# Tuning a nanobody against an SCP2 domain-containing protein

The target is an SCP2 domain-containing protein: MPDAQTSFTQNIPKSIESDLDKARAVDAVFLFRVNGDGGGVWTVNMKDDPGVSEGDSGNAECTIELSTDDWKAMSEKPASAMQLFLQGKIKVTGNALLATKLQSVIG

The starting nanobody, numbered sequentially rather than by an antibody scheme: QLQLVESGGGLVQAGGSLRLSCTASGFASPMGWFRQGPGKEREFVASKYSGGGSTNYADSVKGRFTISRDNAKNTLYLQMNSLKSEDTAVYYCAARNRPRFYVMKVEDGYEYWGKGTRVTVSS

Backbone model:
């Protein structure tokens, strides 16, 4: 299961490219702030320009913040995202309803 | 090969307004504006996607600049109000017409660039 760097620079972009219709169906733009060694900040557009960019492009509707360890745990078990959110390990700002779509972004 | 032609640059007093235009030779999304001031690195100003897509502004221009586009004419506009001396720069139009699935720097997400139009804001 990949760390954050591999996930955002390789796996998520490839997943988006392989099925653009699935990516567009998410219909949201996310900002990820992954804190810790091997972390970073990425914008994941699953809407009008599907793809991943480094940093904050300023158009995210939902910001997801978590540690590199929690990212790895969630990427190994995408269904655990809600439990991590309820435990306070994932901070969500902006349109929090979009966080329910996190499993589709990861997975 | 997409071509971008900017216009509308000039000399304007602080507090004034100026409108930049950029006409593309074909459809592109996103389209955006960057600028490079004297002795500074090129920086993002604003971008706009086609249709009902996203509109983005750098913090330094929010509330003063408005980006818009006419998709039928492939033309991007930047309305610049309440201009400050710090807005003095060469303004570049930039665009992409193919998907990019990973972008490291915001400017690397743009494949085509105009030659720029100079804006000078005097006090």
């Amino acid at each position: 299961m990949p760390d954050a760097q591999t996930s955002f620079t390789q796996n998520i972009p490839k997943s988006i490219e392989s099925d653009l219709d699935k990516a567009r169906a998410v219909d949201a733009v996310f900002l990820f702030r992954v804190n810790g060694d091997g972390g970073g900040v990425w914008t994941v557009n699953m809407k009008d320009d599907p793809g991943v960019s480094e940093g904050d492009s300023g158009n995210a509707e939902c910001t997801i913040e978590l540690s590199t360890d929690d990212w790895k745990a969630m990427s190994e078990k995408p269904a655990s995202a809600m439990q991590l959110f309820l435990q306070g390990k994932i901070k969500v700002t902006g349109n929090a309803l979009l966080a329910t779509k996190l499993q589709s972004v990861i997975g | 090969q997409l071509q971008l032609v900017e216009s509308g640059g000039g000399l304007v007093q602080a507090g004034g307004s100026l409108r930049l235009s950029c006409t593309a030779s074909g459809f592109a999304s996103p389209m955006g504006w960057f600028r490079q001031g004297p002795g500074k690195e090129r920086e993002f100003v604003a971008s706009k996607y086609s249709g009902g897509g996203s509109t983005n502004y750098a913090d330094s221009v929010k509330g003063r600049f408005t980006i818009s586009r006419d998709n039928a004419k492939n033309t991007l506009y930047l309305q610049m109000n309440s201009l400050k001396s710090e807005d003095t720069a060469v303004y570049y139009c930039a665009a992409r017409n193919r998907p990019r699935f990973y972008v490291m720097k915001v400017e690397d997400g743009y494949e085509y660039w105009g030659k720029g139009t100079r804006v000078t804001v005097s006090s």

None of these binders has been made or tested, so every structure and binding effect here is a prediction.

## Round 1: S54->E and F101->N

The binder's S54 hydrogen-bonds to target D48 and N59. Its F101 rests against target helix residues P13, I16, E17 and L20, and pairs backbone to backbone with target V52.

In the prediction, the two swaps seem to hurt binding. The variant has no reliable placement, so the starting design remains the parent. An acid near target D48 and the loss of a hydrophobic ring are both plausible causes.

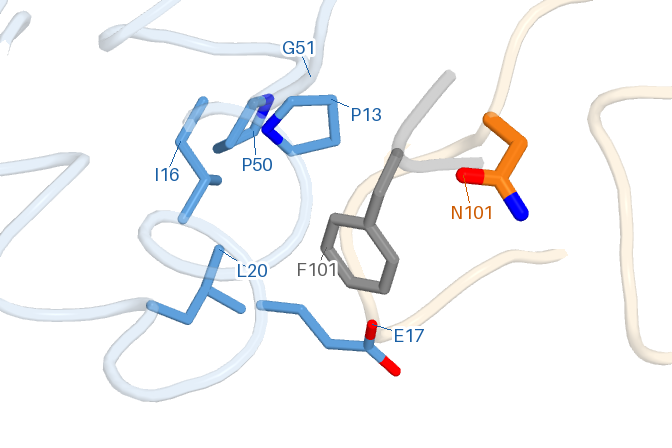
F101->N, with the old side chain in gray, the new one in orange, and target residues including P13, I16, E17 and L20 in blue. Throughout, dashed lines are the polar contacts of just the one model drawn; the description keeps to bonds found in a majority of the models.

## Round 2: M104->R

The binder's M104 lies against target E54. Given arginine here, the model expects improved binding.

R104 keeps the packing and adds a salt bridge to target E54, so complementary charge probably explains the gain. This variant becomes the parent.

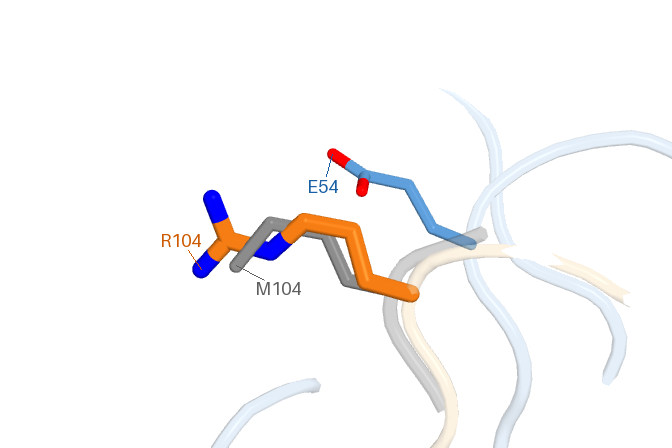
M104->R beside target E54.

## Round 3: Y102->T

The binder's Y102 nestles among target F8, T9, P13 and V52 and hydrogen-bonds to target W42. With threonine in its place, the binder is predicted to hold on much more loosely.

No convincing complex forms, and the swap is dropped. Threonine has a hydroxyl too, but is probably too short to fill the ring's space.

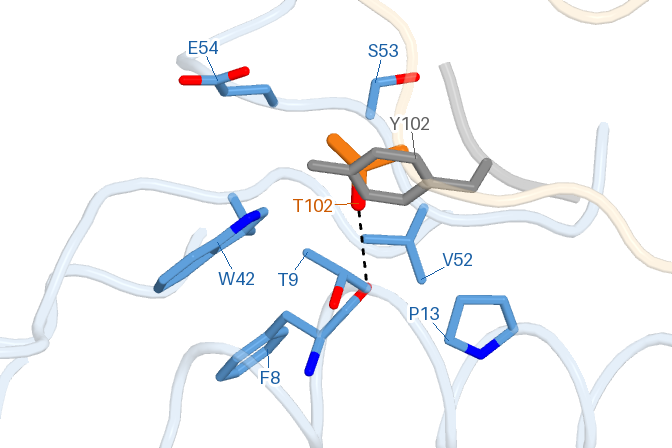
Y102->T among target F8, T9, P13, W42 and V52.

## Round 4: R104->H

The parent's R104 forms a salt bridge with target E54. The binder with histidine roughly matches the parent in predicted binding.

H104 hydrogen-bonds to the same glutamate, suggesting that a polar partner can serve without a full positive charge. The parent keeps its arginine.

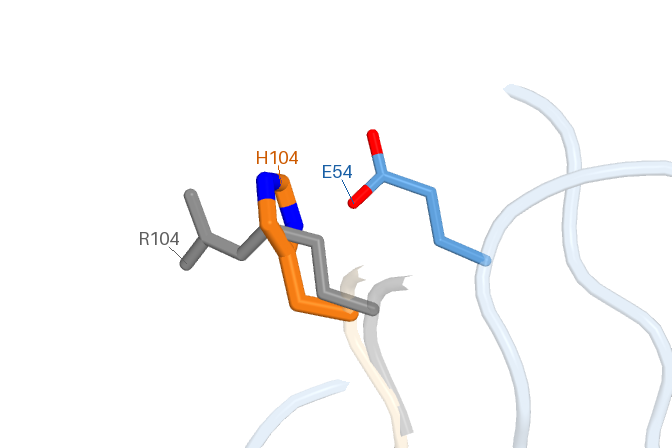
R104->H next to target E54.

## Round 5: Y102->A

This swap puts a methyl group where the binder's tyrosine meets target F8, T9, P13, W42 and V52. In the computed comparison, the variant performs far worse than the parent.

Its position on the target is uncertain. Alanine presumably replaces neither the ring's packing nor its hydrogen bond, and Y102 stays.

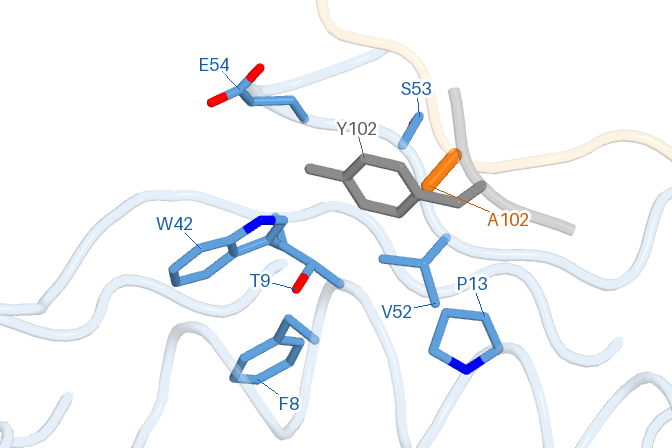
Y102->A overlaid on the parent's pose, near target F8, T9, P13, W42 and V52.

## Round 6: R104->I

Isoleucine replaces the binder arginine that pairs with target E54. The swap seems to hurt predicted binding badly.

The model cannot settle on a pose, and R104 is retained. Lost charge is unlikely to be the whole story, since methionine supported a bound pose. Isoleucine's branching close to the backbone may also fit poorly.

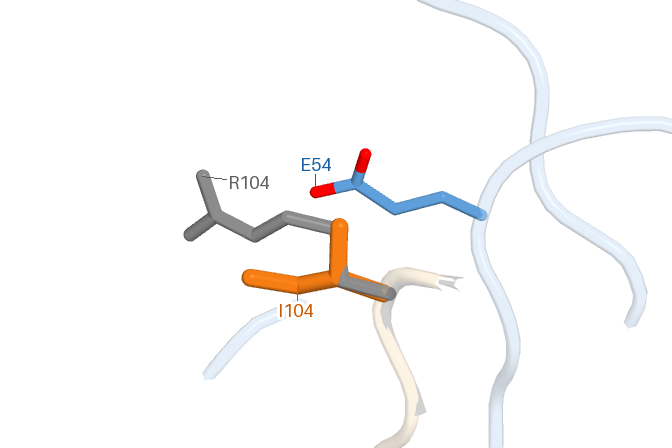
R104->I alongside target E54.

## Round 7: F101->L and V103->P

The binder's F101 covers the target helix from P13 to L20. Its V103 touches target S53 and makes backbone hydrogen bonds with target V52 and E54. Given both swaps, the model expects sharply diminished binding.

No dependable pose emerges, and neither swap is kept. Proline lacks the backbone NH used in strand pairing, which makes it a suspect, though leucine may also cover the helix less well.

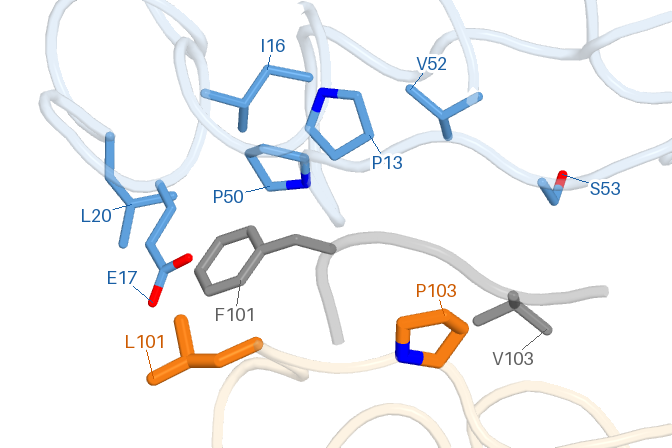
F101->L and V103->P overlaid on the parent's pose, with target P13, I16, E17, L20, V52 and S53.

## Round 8: Y102->D

Aspartate takes over from the binder tyrosine that contacts target F8, T9, P13, W42 and V52. Once it is in, the modelled binding is far looser.

The variant finds no clear placement and is set aside. Burying a small, charged side chain against this largely nonpolar patch is probably costly.

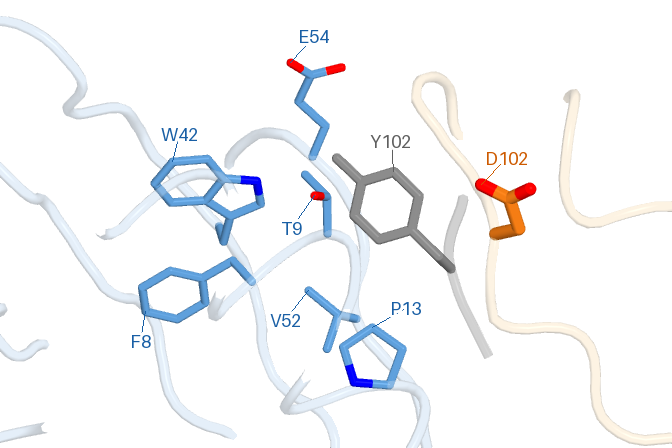
Y102->D superimposed on the parent's pose, among target F8, T9, P13, W42, V52 and E54.

## Round 9: S54->R and Y102->T

The binder's S54 hydrogen-bonds to target D48, while its Y102 occupies the patch around target F8 and V52. The double variant is predicted to underperform the parent by a wide margin.

Its contacts cannot be read reliably, and the parent stands. Y102->T alone was very damaging in round 3, so this says little about arginine at position 54.

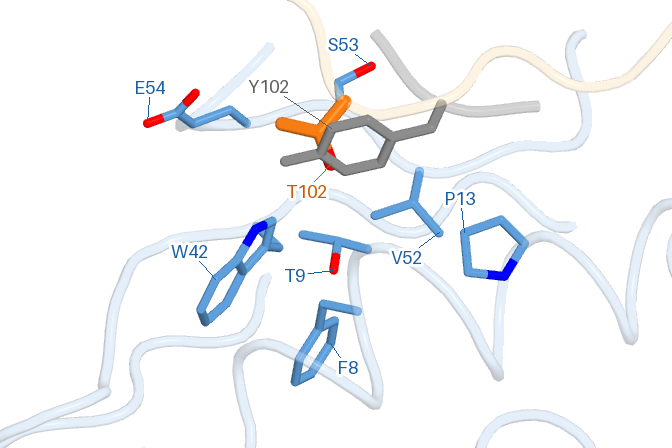
The Y102->T half of the pair, with target F8, T9, P13, W42 and V52.

## Round 10: Y102->K and V103->N

These binder neighbours do different jobs: Y102 packs beside target P13, and V103 pairs with the target strand at V52 and E54. In the model, the variant fares far worse than the parent.

It has no trustworthy pose and is discarded. Losing the ring could be enough to explain this, leaving the asparagine's effect unknown.

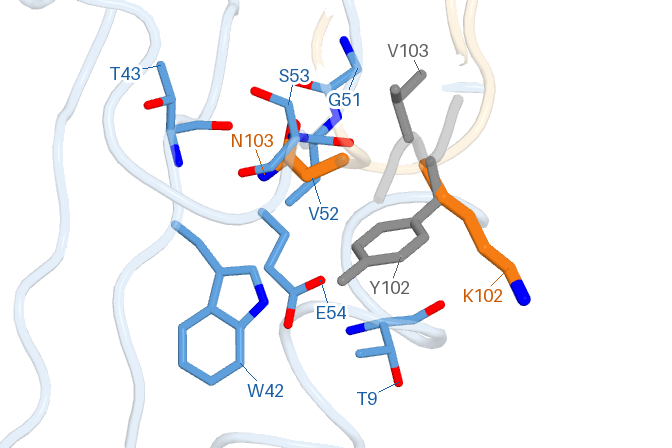
Y102->K and V103->N overlaid on the parent's pose, with target T9, W42, V52, S53 and E54.

## Round 11: P30->T

The binder's P30 only grazes target D49. Threonine here seems to help predicted binding a great deal.

T30 packs against target D49 and hydrogen-bonds to the backbone of target D48, and the whole pose shifts. Binder F44 now meets target N59, and binder S47 hydrogen-bonds to target D48. Binder Y49 leaves target D49 for a hydrogen bond with target R24, while binder S54 loses its backbone bond to target D48.

Threonine can donate hydrogen bonds where proline cannot, which may anchor the new arrangement on this target loop. The variant becomes the parent.

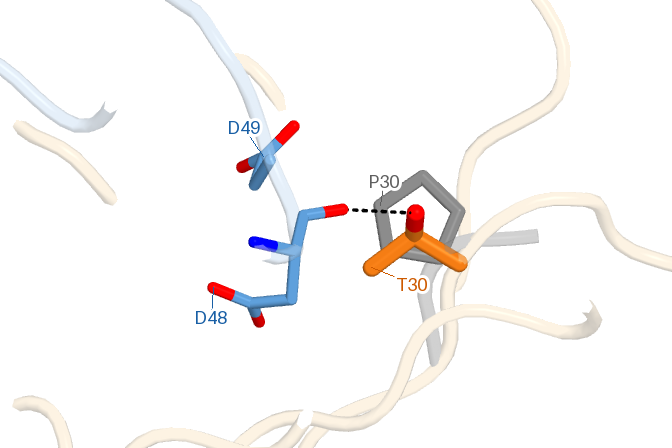
P30->T near target D48 and D49, with the old binder laid onto the new pose.

## Round 12: Y110->R

The binder's Y110 makes only glancing contact with target D49. Given arginine, the model expects greatly diminished binding.

No well-defined complex results, so Y110 stays. A positive charge near an aspartate sounds attractive, and the contacts do not explain the loss.

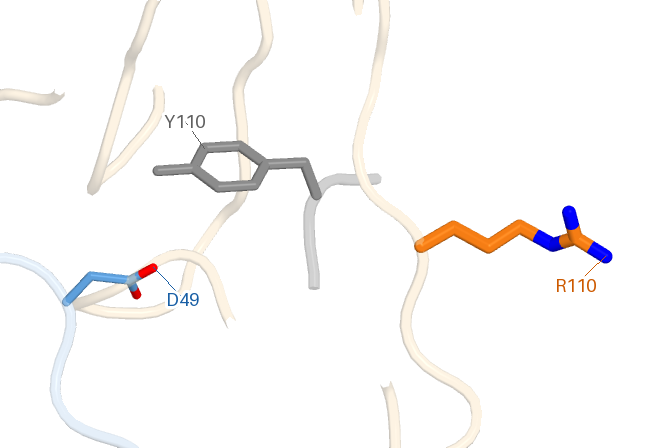
Y110->R overlaid on the parent's pose, near target D49.

## Round 13: S47->N and S54->P

The binder's S47 hydrogen-bonds to target D48, and its S54 sits against target K47 and D48. With both replaced, the predicted grip is much looser.

The model cannot place this variant with confidence, and both serines stay. Asparagine may crowd the target loop, or proline may distort the binder's backbone, but the two effects cannot be separated.

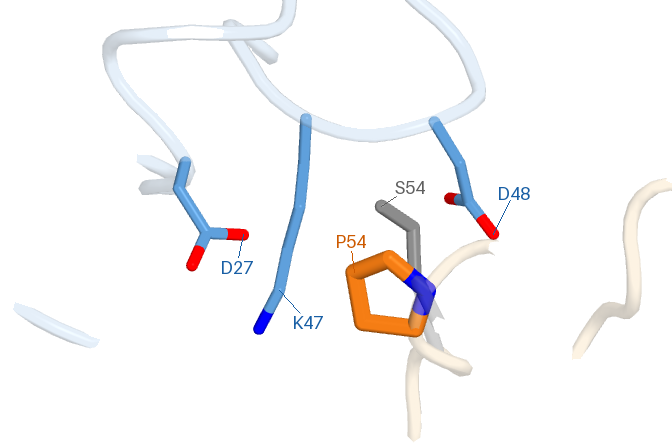
S54->P with target D27, K47 and D48.

## Round 14: Y49->R

The binder's Y49 leans on target R24 and D48, hydrogen-bonding to the former. The binder with arginine is predicted to underperform the parent.

R49 still touches target R24, bringing two positive charges together, and repulsion is the likely problem. Binder N56 gains a hydrogen bond to target N59, but binder T30 loses its bond to target D48 and binder R96 stops packing against target D49. The tyrosine is kept.

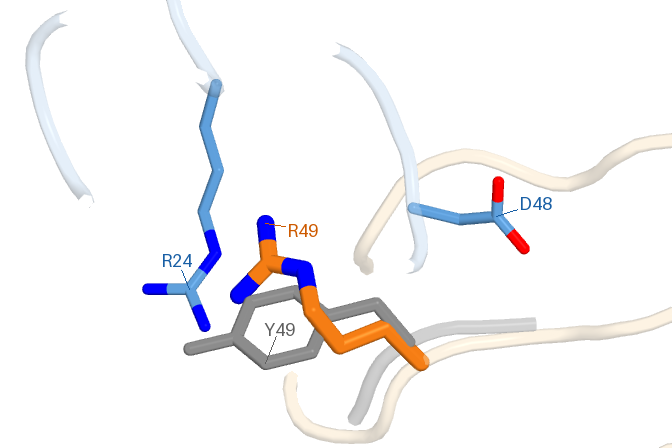
Y49->R with target R24 and D48.

## Round 15: Y102->V

In the current parent, Y102 touches target F8, T9, P13, V52 and E54, with its hydrogen bond now going to E54. The valine variant performs far worse in the prediction.

It lacks a credible pose and is dropped. Hydrophobic character alone is apparently insufficient, pointing to a need for tyrosine's reach and flat face.

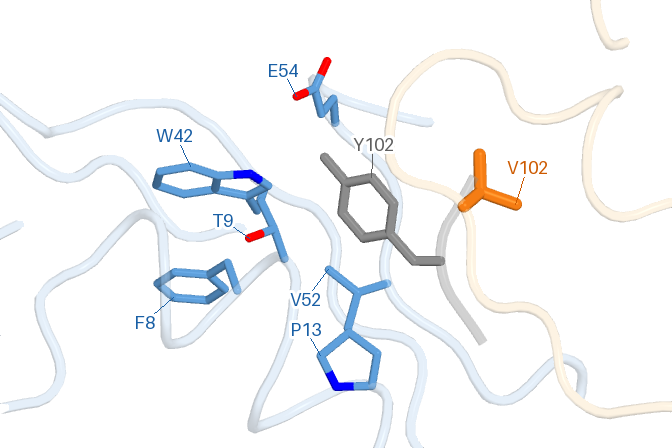
Y102->V among target F8, T9, P13, W42, V52 and E54.

## Round 16: K48->R and R96->F

The binder's K48 just brushes target D48, while its R96 packs against target D49 and forms a salt bridge with it. Together, the swaps seem to help modelled binding substantially.

R48 makes no consistent contact with the target, and F96 lies against target D49 without the salt bridge. Binder P99 now meets target P50, while binder Y49 loses its hydrogen bond to target R24. Snugger packing along the loop may outweigh the lost polar contacts, though neither swap can be credited alone. Both go into the parent.

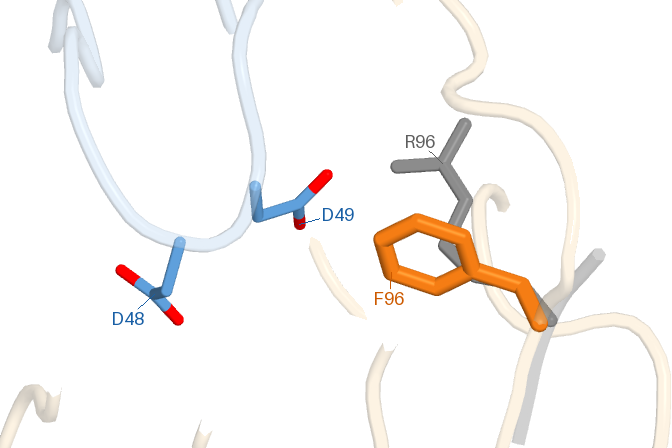
R96->F beside target D48 and D49.

## Round 17: F101->Y

This swap adds a hydroxyl to the binder ring that rests on target P13, I16, E17 and L20. The model expects essentially unaltered binding.

Y101 keeps the backbone bond to target V52 and all the helix contacts except L20. Elsewhere, binder R104 regains a salt bridge to target E54 that the current parent lacks. A similarly sized ring appears to do the same job, and the parent keeps F101.

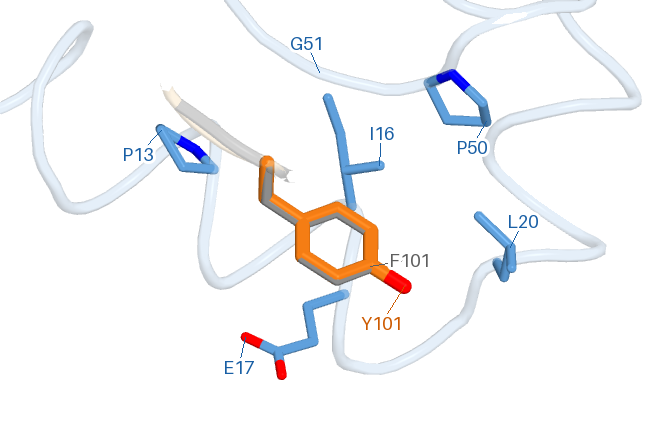
F101->Y against target P13, I16, E17 and L20.

## Round 18: F101->W and V103->Q

The binder's F101 lies on the target helix, and its V103 runs along target V52, S53 and E54. With both swaps in, the binder is predicted to bind much more loosely.

Yet both positions keep their contacts. W101 also reaches target P50 and hydrogen-bonds to target E17, while binder N56 and Y102 gain hydrogen bonds to target N59 and W42, respectively. These contacts do not explain the loss, and neither swap is carried forward.

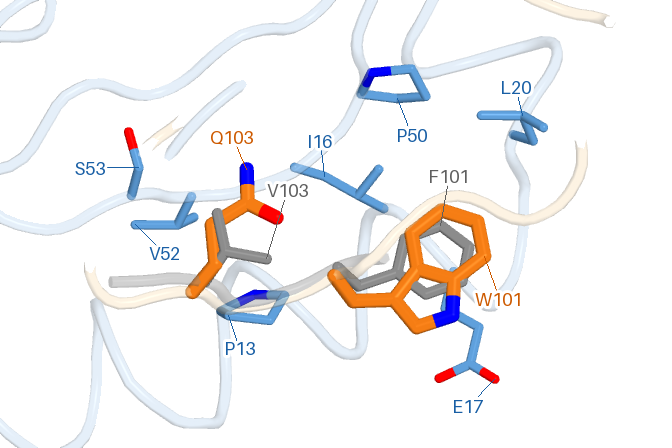
F101->W and V103->Q with target P13, I16, E17, L20, P50, V52 and S53.

## What this target wants from a binder

The best design comes from round 16 and carries P30->T, K48->R, R96->F and M104->R. It is predicted to bind far better than the start, with a confidently modelled interface.

Its sequence is: QLQLVESGGGLVQAGGSLRLSCTASGFASTMGWFRQGPGKEREFVASRYSGGGSTNYADSVKGRFTISRDNAKNTLYLQMNSLKSEDTAVYYCAAFNRPRFYVRKVEDGYEYWGKGTRVTVSS

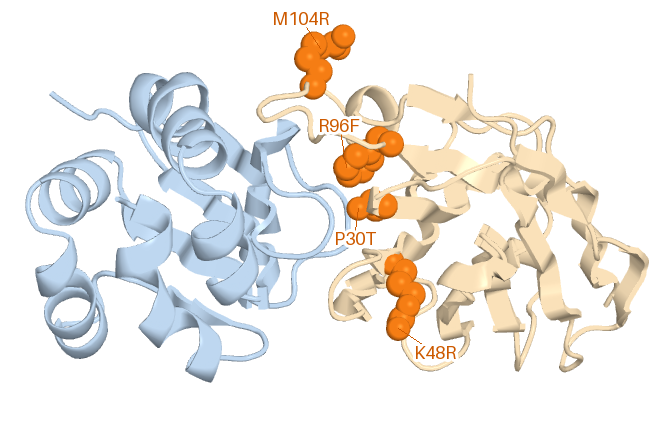
The final complex, with the target in pale blue, the binder in pale orange and the side chains that differ from the start as orange spheres.

The predictions favor an interface built around binder positions 101 to 104. Position 101 suits phenylalanine or tyrosine against the target helix. Position 102 wants tyrosine in the patch formed by target F8, T9, P13 and V52, where threonine, alanine, aspartate and valine each cost heavily. Valine at 103 supports backbone pairing with the target strand, and 104 does best with arginine or histidine beside target E54.

A second contact area centres on the target loop from K47 to P50. Here the predictions favor small hydrogen-bonding side chains at binder T30 and S47, with binder Y49, S54 and P99 providing packing. They also favor binder F96 and R48, which were only assessed together.

On the binder, they argue against isoleucine at 104 and arginine at 49 or 110, so a nearby target acid is not reason enough to add positive charge. Proline at 54 or 103 and the W101/Q103 combination also look risky, although that evidence comes only from paired swaps.